The target is a thioredoxin-like fold domain-containing protein from Candidatus Saccharibacteria, possibly a single domain of it: MRVVVVYKQATDYARRVDEFLEDFKRQTGRELETLDPDTREGSGFAQTYDVVEYPTIIAISDDGQIQNQWKGLPLPTLSEVSYYV

The starting binder is a nanobody of 124 residues: QVQLVETGGGLVQPGGSLRLSCTASGFTFSEYYMNWVRQAPGKGLEWLSGITRSSGRISYADSVKGRFTISRDNAKNTLYLQMNSLQPDDTAVYFCARDPPGPYIYYDYDDMYWGQGTQVTVSS

The two are predicted to dock like this:
Amino acid sequence: MRVVVVYKQATDYARRVDEFLEDFKRQTGRELETLDPDTREGSGFAQTYDVVEYPTIIAISDDGQIQNQWKGLPLPTLSEVSYYV
Amino acid sequence: QVQLVETGGGLVQPGGSLRLSCTASGFTFSEYYMNWVRQAPGKGLEWLSGITRSSGRISYADSVKGRFTISRDNAKNTLYLQMNSLQPDDTAVYFCARDPPGPYIYYDYDDMYWGQGTQVTVSS
């Protein structure tokens, strides 16, 4: 199971994502993978999973199937996301 | 009586460095996302950098990335901005700003709390 947060830093919404990521690590001991859609890797990921709204949190099974997805603000709860890690 | 007091501004030659401090009082500093913002003469506000409550994540505007470093000391209720390689375009009033409390939702800039600012002038 792979949980990825797709967002761009230095944006109005990014502060909220950064606080979420810090809280998630504090609560679970786990760091979520992040991808910037303006990078080569992040752009490729966003194209593959049709991510066009930011921030997006996406849970993907080991065979590449989307298990859950949360688009935009507000972000889901820490518990909702931690279910997939 | 939330207060944010910026210090450390002044006159510096191009290529020089300054370290700004922002001392917080009247609230629990460690519970808030903190920001640096500047306003050049005759210009609007420009967000520069932000730091999470425990310094786990830090962000910079492209205009200052690699030259400025934000940090905080929650035990001293102080936010810092180390500014290196200063240029005339960095001349501005620099403000410390506190985000509102709360969950991961929208808020207005009117909900933020601002310091008085400190003047930074970069001139030969």

The site centers on a charged helical stretch of the target that displays R15, R16, D18, E19, E22 and D23. The binder's second recognition loop, CDR2, meets the acidic residues, while CDR3 meets the two arginines and reaches a target loop carrying L73 and L75. Residues are numbered sequentially along each chain, not by an antibody scheme. Every structure and binding outcome described here is computed rather than measured. Each mutant is made from the current lead, initially the starting binder, and compared with it.

## Mutant 1: position 57

Changing R to L at position 57 in CDR2 gives a mutant that ranks worse. The binder's arginine forms a salt bridge with target D18, hydrogen bonds to Y7 and rests against L21. Leucine can make neither polar interaction, which may explain why no reliable binding arrangement emerges.

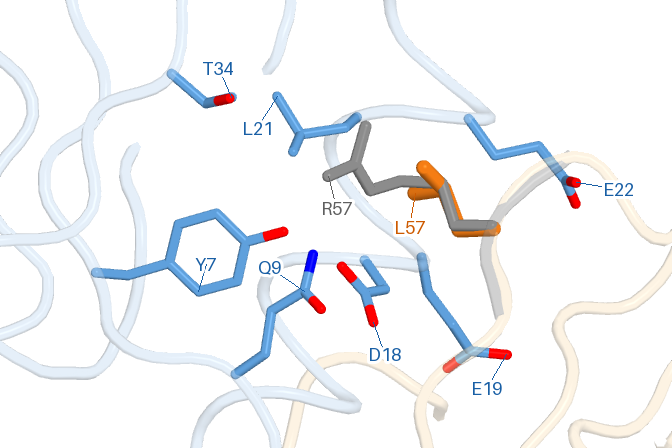
R to L at position 57 is overlaid on the earlier pose near target Y7, D18 and L21, with the old side chain gray, the new one orange and target residues blue. Only one of the repeated predictions is pictured each time, with dashes for its possible hydrogen bonds; the text goes by what most predictions agree on, which may be fewer bonds.

## Mutant 2: position 57

With R to W at position 57, computed binding goes down. Tryptophan offers a broad ring and a hydrogen bond donor, but no charge to pair with target D18. Although this complex is also uncertain, the two mutants suggest that hydrophobic surface cannot replace the arginine.

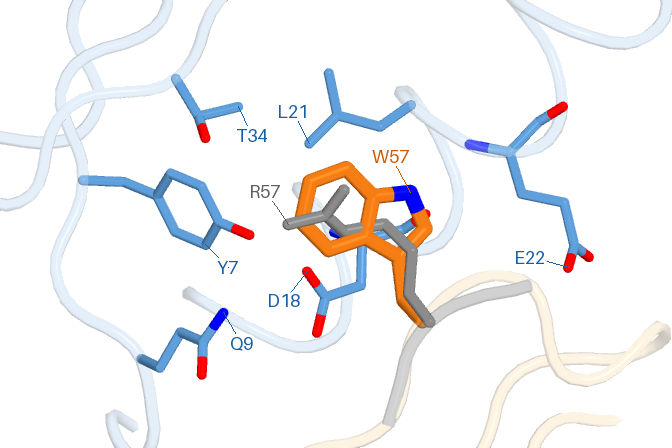
R to W at position 57 is overlaid on the earlier pose near target Y7, D18 and L21.

## Mutant 3: positions 52, 54, 104 and 105

This mutant combines T to R at position 52, S to R at position 54, Y to F at position 104 and I to S at position 105, and it underperforms in silico. It removes the hydroxyls through which binder T52 and S54 bond to target E22, and Y104 to target D23. The new complex cannot be placed with confidence, and no single change can be blamed.

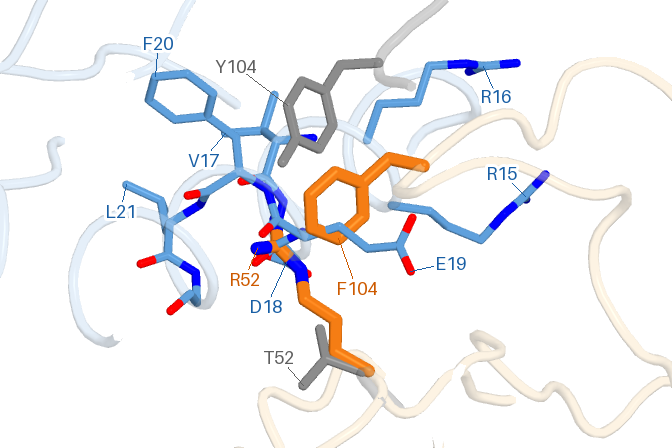
Y to F at position 104 and T to R at position 52 are overlaid on the earlier pose along target R15 to E22.

## Mutant 4: position 59

Changing S to R at position 59 leaves the ranking about the same, so serine stays. The CDR2 serine hydrogen bonds to target D18, whereas arginine forms a salt bridge there and bonds to target Y7 and Q9. However, binder R57 loses its own bond to Y7, and framework W47 loses contact with target A10. The gains and losses appear to cancel.

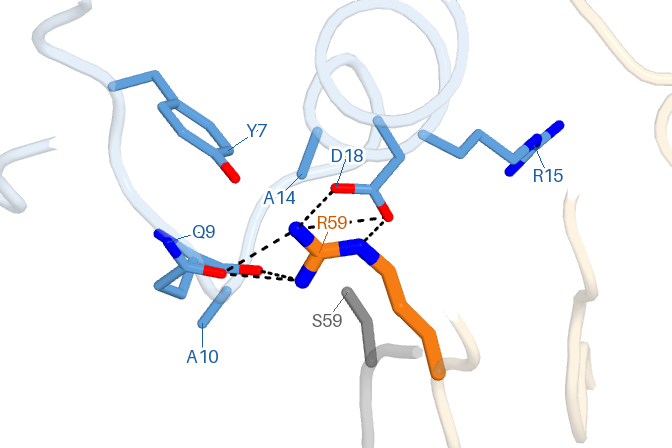
S to R at position 59 is shown with target Y7, Q9, A10 and D18.

## Mutant 5: position 105

The change of I to S at position 105 in CDR3 scores about level with the current lead and is not kept. Isoleucine takes part in a backbone hydrogen bond with target R16, while serine only grazes R16, L73 and P74. The hydrophobic side chain therefore seems to contribute little.

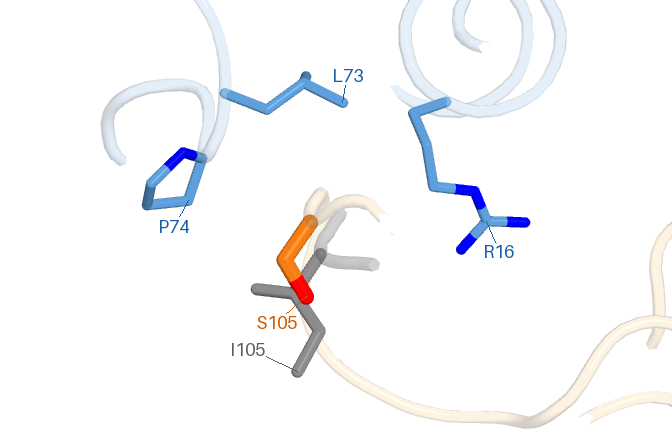
I to S at position 105 is shown with target R16, L73 and P74.

## Mutant 6: positions 52, 56, 104 and 105

Together, T to K at position 52, G to R at position 56, Y to L at position 104 and I to Q at position 105 are disfavored by the calculation. In the current lead, binder T52 and G56 bond to target E22, and Y104 lies against target E19, F20 and L75. Positive charge might seem to suit this acidic patch, but long side chains could crowd it, and the tyrosine ring is lost too. Without a dependable structure, the cause remains open.

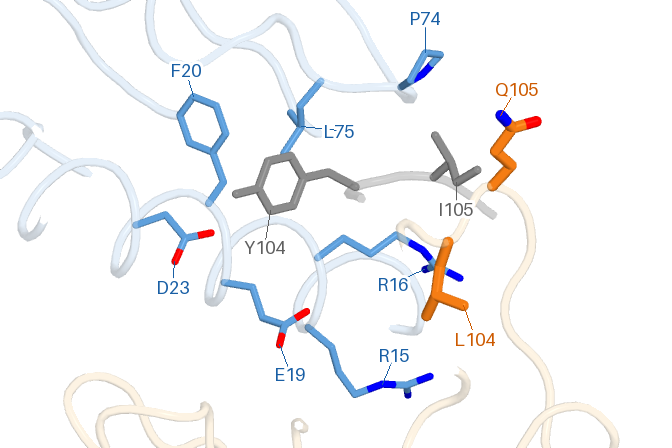
Y to L at position 104 and I to Q at position 105 are overlaid on the earlier pose near target R16, F20, D23 and L75.

## Mutant 7: position 52

A mutant with T to S at position 52 scores below the current lead. Threonine hydrogen bonds to target E22 and fits against D18 and E19. Serine retains the hydroxyl, yet the binder's placement becomes uncertain. The missing methyl group may fill space or hold the hydroxyl in position.

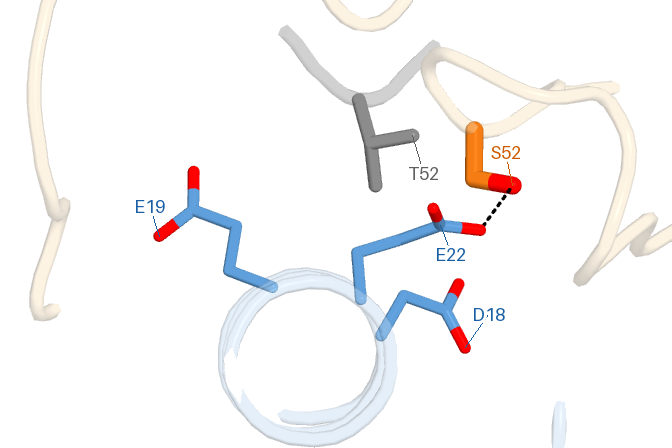
T to S at position 52 is shown with target D18, E19 and E22.

## Mutant 8: positions 52, 55, 107 and 112

Combining T to G at position 52, S to H at position 55, Y to S at position 107 and M to Y at position 112 lowers computed binding. Binder S55 and M112 have little or no target contact, whereas T52 bonds to target E22 and Y107 to target R15. Losing the latter two side chains is a plausible cause, but the modelled complex is too uncertain to confirm it.

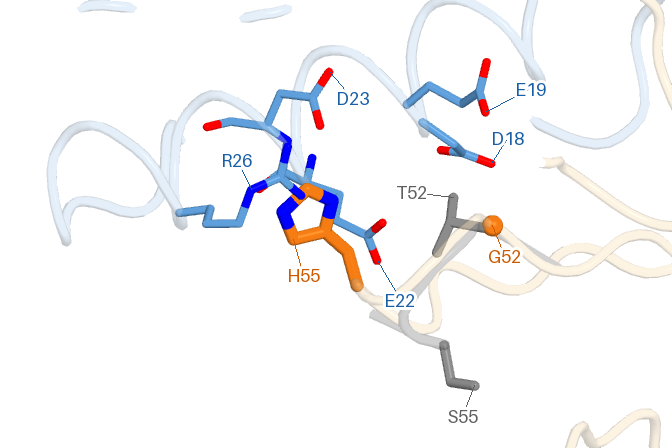
T to G at position 52 and S to H at position 55 are overlaid on the earlier pose near target D18, E22 and R26.

## Mutant 9: position 56

The change of G to D at position 56 ranks worse. Glycine makes a backbone hydrogen bond to target E22, so aspartate would bring a negative charge close to that carboxylate. Repulsion is a reasonable inference, though the mutant has no trustworthy pose to inspect.

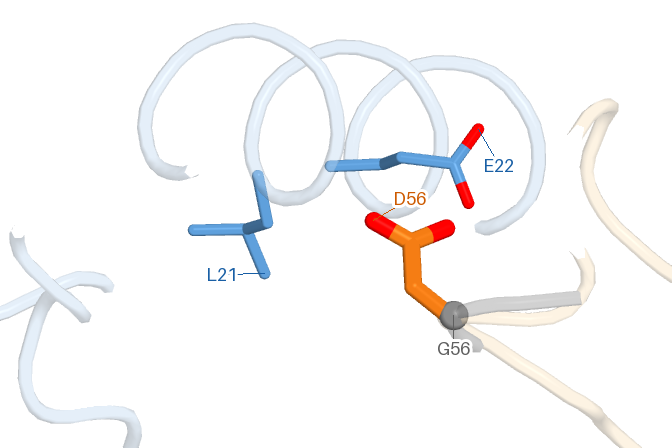
G to D at position 56 is overlaid on the earlier pose near target L21 and E22.

## Mutant 10: position 53

With R to Y at position 53, the binder underperforms in silico. This CDR2 arginine forms salt bridges with target E19 and D23, which apparently outweigh its closeness to the positive target R26. Neutral tyrosine cannot replace them, and the prediction settles on no clear complex. The starting binder remains the current lead.

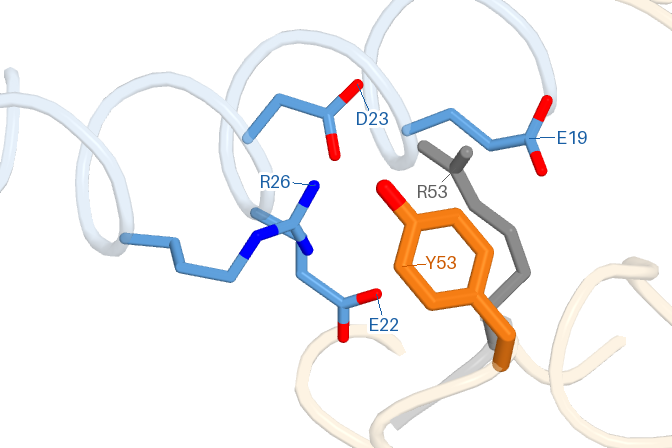
R to Y at position 53 is overlaid on the earlier pose near target E19, D23 and R26.

## Mutant 11: positions 54, 56, 58 and 107

This mutant carries S to L at position 54, G to F at position 56, I to T at position 58 and Y to F at position 107. It ranks better and becomes the current lead, with all four changes kept.

Binder L54 and F56 preserve the backbone hydrogen bonds to target E22 and now lie against it, with L54 also reaching target R26 and F56 reaching K25. Long charged side chains have hydrocarbon stems that nonpolar groups can cover. Binder S55 adds a backbone bond to E22, while position 58 still only brushes target Q9.

There are losses too. The hydroxyl bond from position 54 disappears, and F107 touches target R15 without hydrogen bonding to it. Binder S59 releases target D18, and Y104 loses its packing with target E19 and F20. The new CDR2 packing may outweigh these losses, but no change can be credited alone.

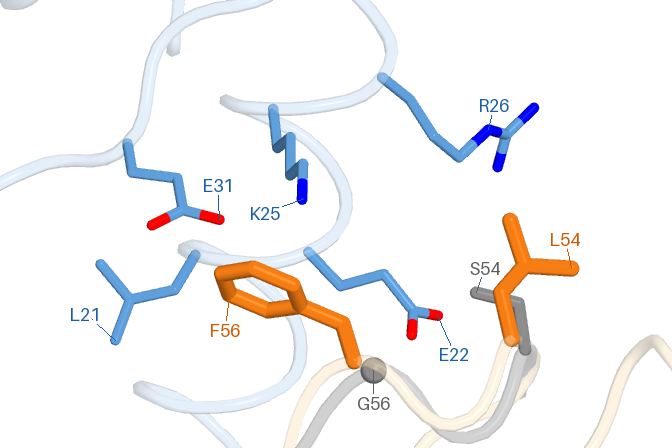
G to F at position 56 and S to L at position 54 are shown with target E22, K25 and R26.

## Mutant 12: positions 55, 105, 107 and 112

With S to T at position 55, I to N at position 105, F to Y at position 107 and M to D at position 112, the mutant scores far below the current lead. Beforehand, binder S55 has a backbone bond to target E22, F107 rests against target R15, and I105 and M112 make only glancing contact. No reliable complex is predicted afterward, and the old contacts do not explain so large a drop.

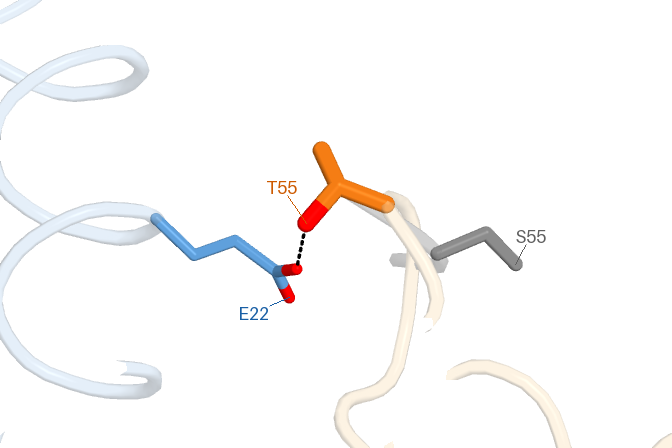
S to T at position 55 is shown with target E22.

## Mutant 13: position 105

Changing I to D at position 105 raises computed binding, and this mutant becomes the current lead. Isoleucine by now only skims target R16, whereas aspartate makes a backbone hydrogen bond with it and sits against target P74. Neighboring binder Y104 gains packing with target E19 and F20 and a hydrogen bond to D23.

A negative charge near R16 may help seat CDR3, although no salt bridge appears. That would fit the neutral result with serine, which was, however, tested in a different background.

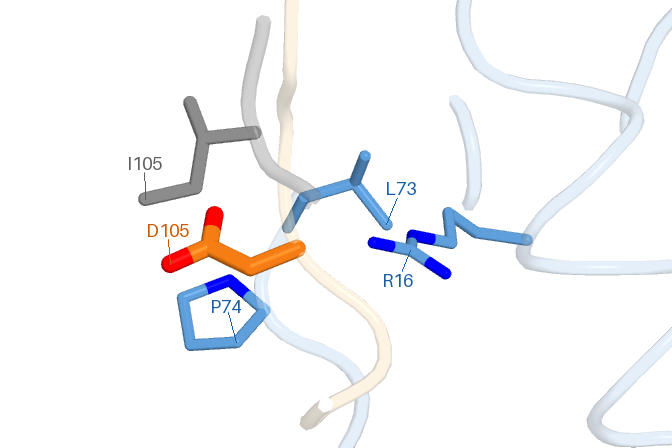
I to D at position 105 is shown with target R16, L73 and P74.

## Mutant 14: position 29

A mutant with F to L at position 29 in CDR1 outperforms the current lead in silico and replaces it. Neither residue makes steady contact with the target, and binder F107 loses its packing with target R15, so the contacts do not explain the gain. An indirect effect on loop shape is possible.

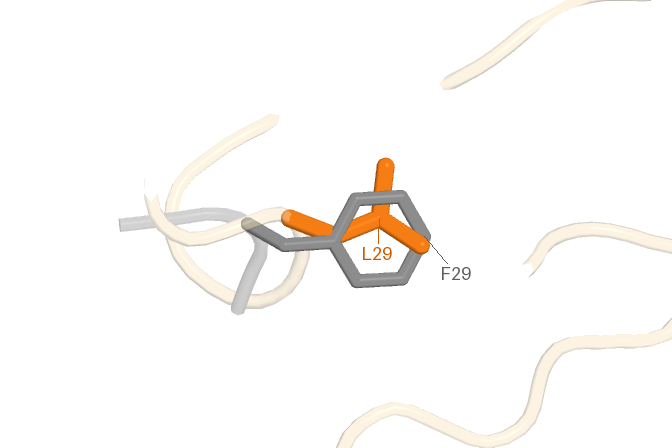
F to L at position 29 is shown, with no target residue close enough to draw.

## Mutant 15: position 104

The change of Y to H at position 104 is disfavored by the calculation. Tyrosine spans target E19, F20, D23 and L75, hydrogen bonding to D23 and pairing its backbone with that of L75. Histidine merely grazes target R16, and binder P100 and P103 lose their backbone bonds to that arginine. New contacts elsewhere with target R15 and E19 do not compensate. The smaller, more polar ring probably cannot anchor CDR3 between the target's helix and loop.

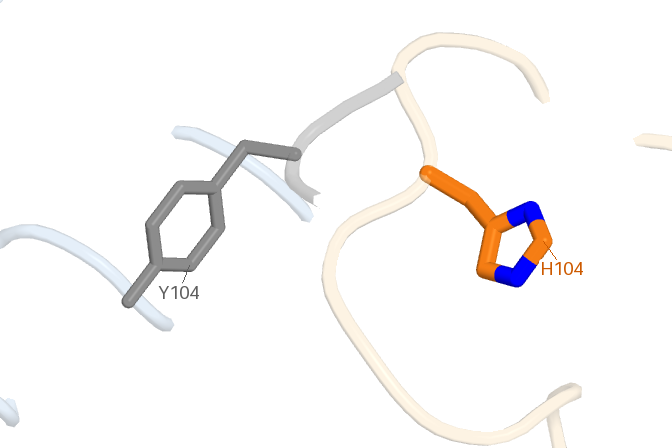
Y to H at position 104 is shown with the old binder overlaid on the new pose and no target residue close enough to draw.

## Mutant 16: position 54

With L to G at position 54, computed binding goes down, so leucine stays. Glycine keeps the backbone bond to target E22 but gives up the packing against E22 and R26. Binder F56 gains contact with target E31, and S59 switches from target Q9 to D18. This single change suggests that the leucine side chain contributes in its own right, though glycine may also loosen the loop.

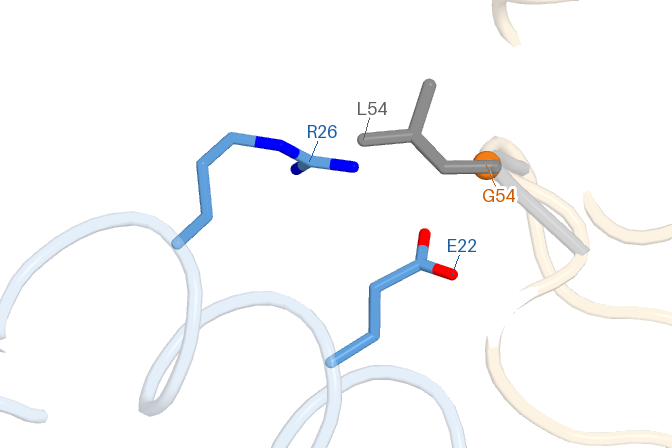
L to G at position 54 is shown with target E22 and R26.

## Mutant 17: position 102

Changing G to S at position 102 in CDR3 gives a mutant that ranks far worse. Glycine has only slight contact with target R16, and serine has no steady contact at all. Nearby, binder P100 loses its backbone bond to R16 and Y104 loses packing with target E19 and F20, although binder T52 and F107 gain some packing. Glycine permits backbone angles that are difficult for other residues, so it may let the loop present its neighbors to the target.

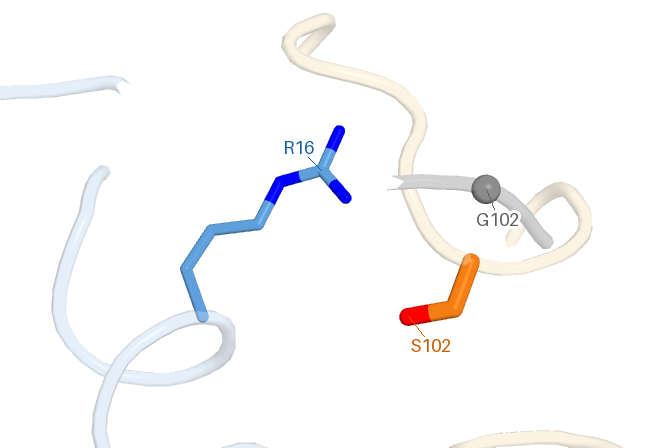
G to S at position 102 is shown with target R16.

## The resulting design

The best design overall is mutant 14, which ranks far better than the start and has a confidently predicted interface. It carries the new residues L29, L54, F56, T58, D105 and F107.

Its sequence is: QVQLVETGGGLVQPGGSLRLSCTASGFTLSEYYMNWVRQAPGKGLEWLSGITRLSFRTSYADSVKGRFTISRDNAKNTLYLQMNSLQPDDTAVYFCARDPPGPYDYFDYDDMYWGQGTQVTVSS

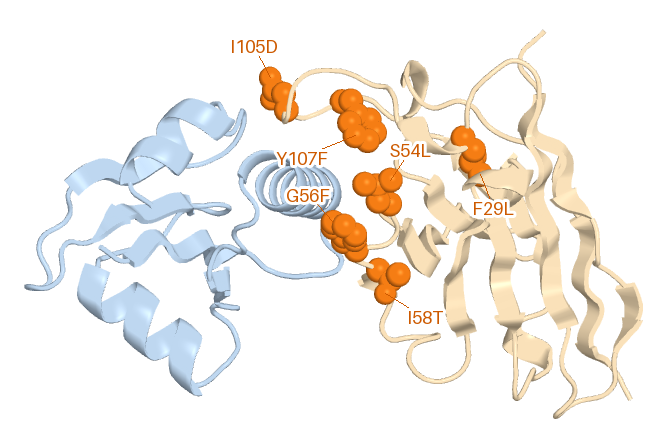
The whole final complex is shown with the target pale blue, the binder pale orange and the side chains that differ from the start as orange spheres.

Along the acidic face of the target helix, the predictions favor a CDR2 that combines positive charge with a close fit. Binder R53 pairs with target E19 and D23, and binder R57 with target D18. Target E22 is held by the loop's backbone and by binder T52, which is preferred even to serine. Hydrophobic binder residues at positions 54 and 56 cover the stems of target E22, K25 and R26, with the more direct evidence supporting leucine at 54.

In CDR3, the predictions favor tyrosine at 104 to bridge the target's helix and loop, aspartate at 105 near target R16, and glycine at 102, probably for loop shape. Binder Y33 and D99 also engage target R15, though neither is varied, and leucine at 29 is favored without steady contact with the target.

The changes to avoid, by these predictions, are those that remove the salt-bridging arginines, put an acid at position 56 beside target E22, shrink the side chains at 52, 54 or 104, or add one at 102. Extra positive charge brings no predicted gain in the mutants that carry it, so an acidic site alone is not a reason to add more.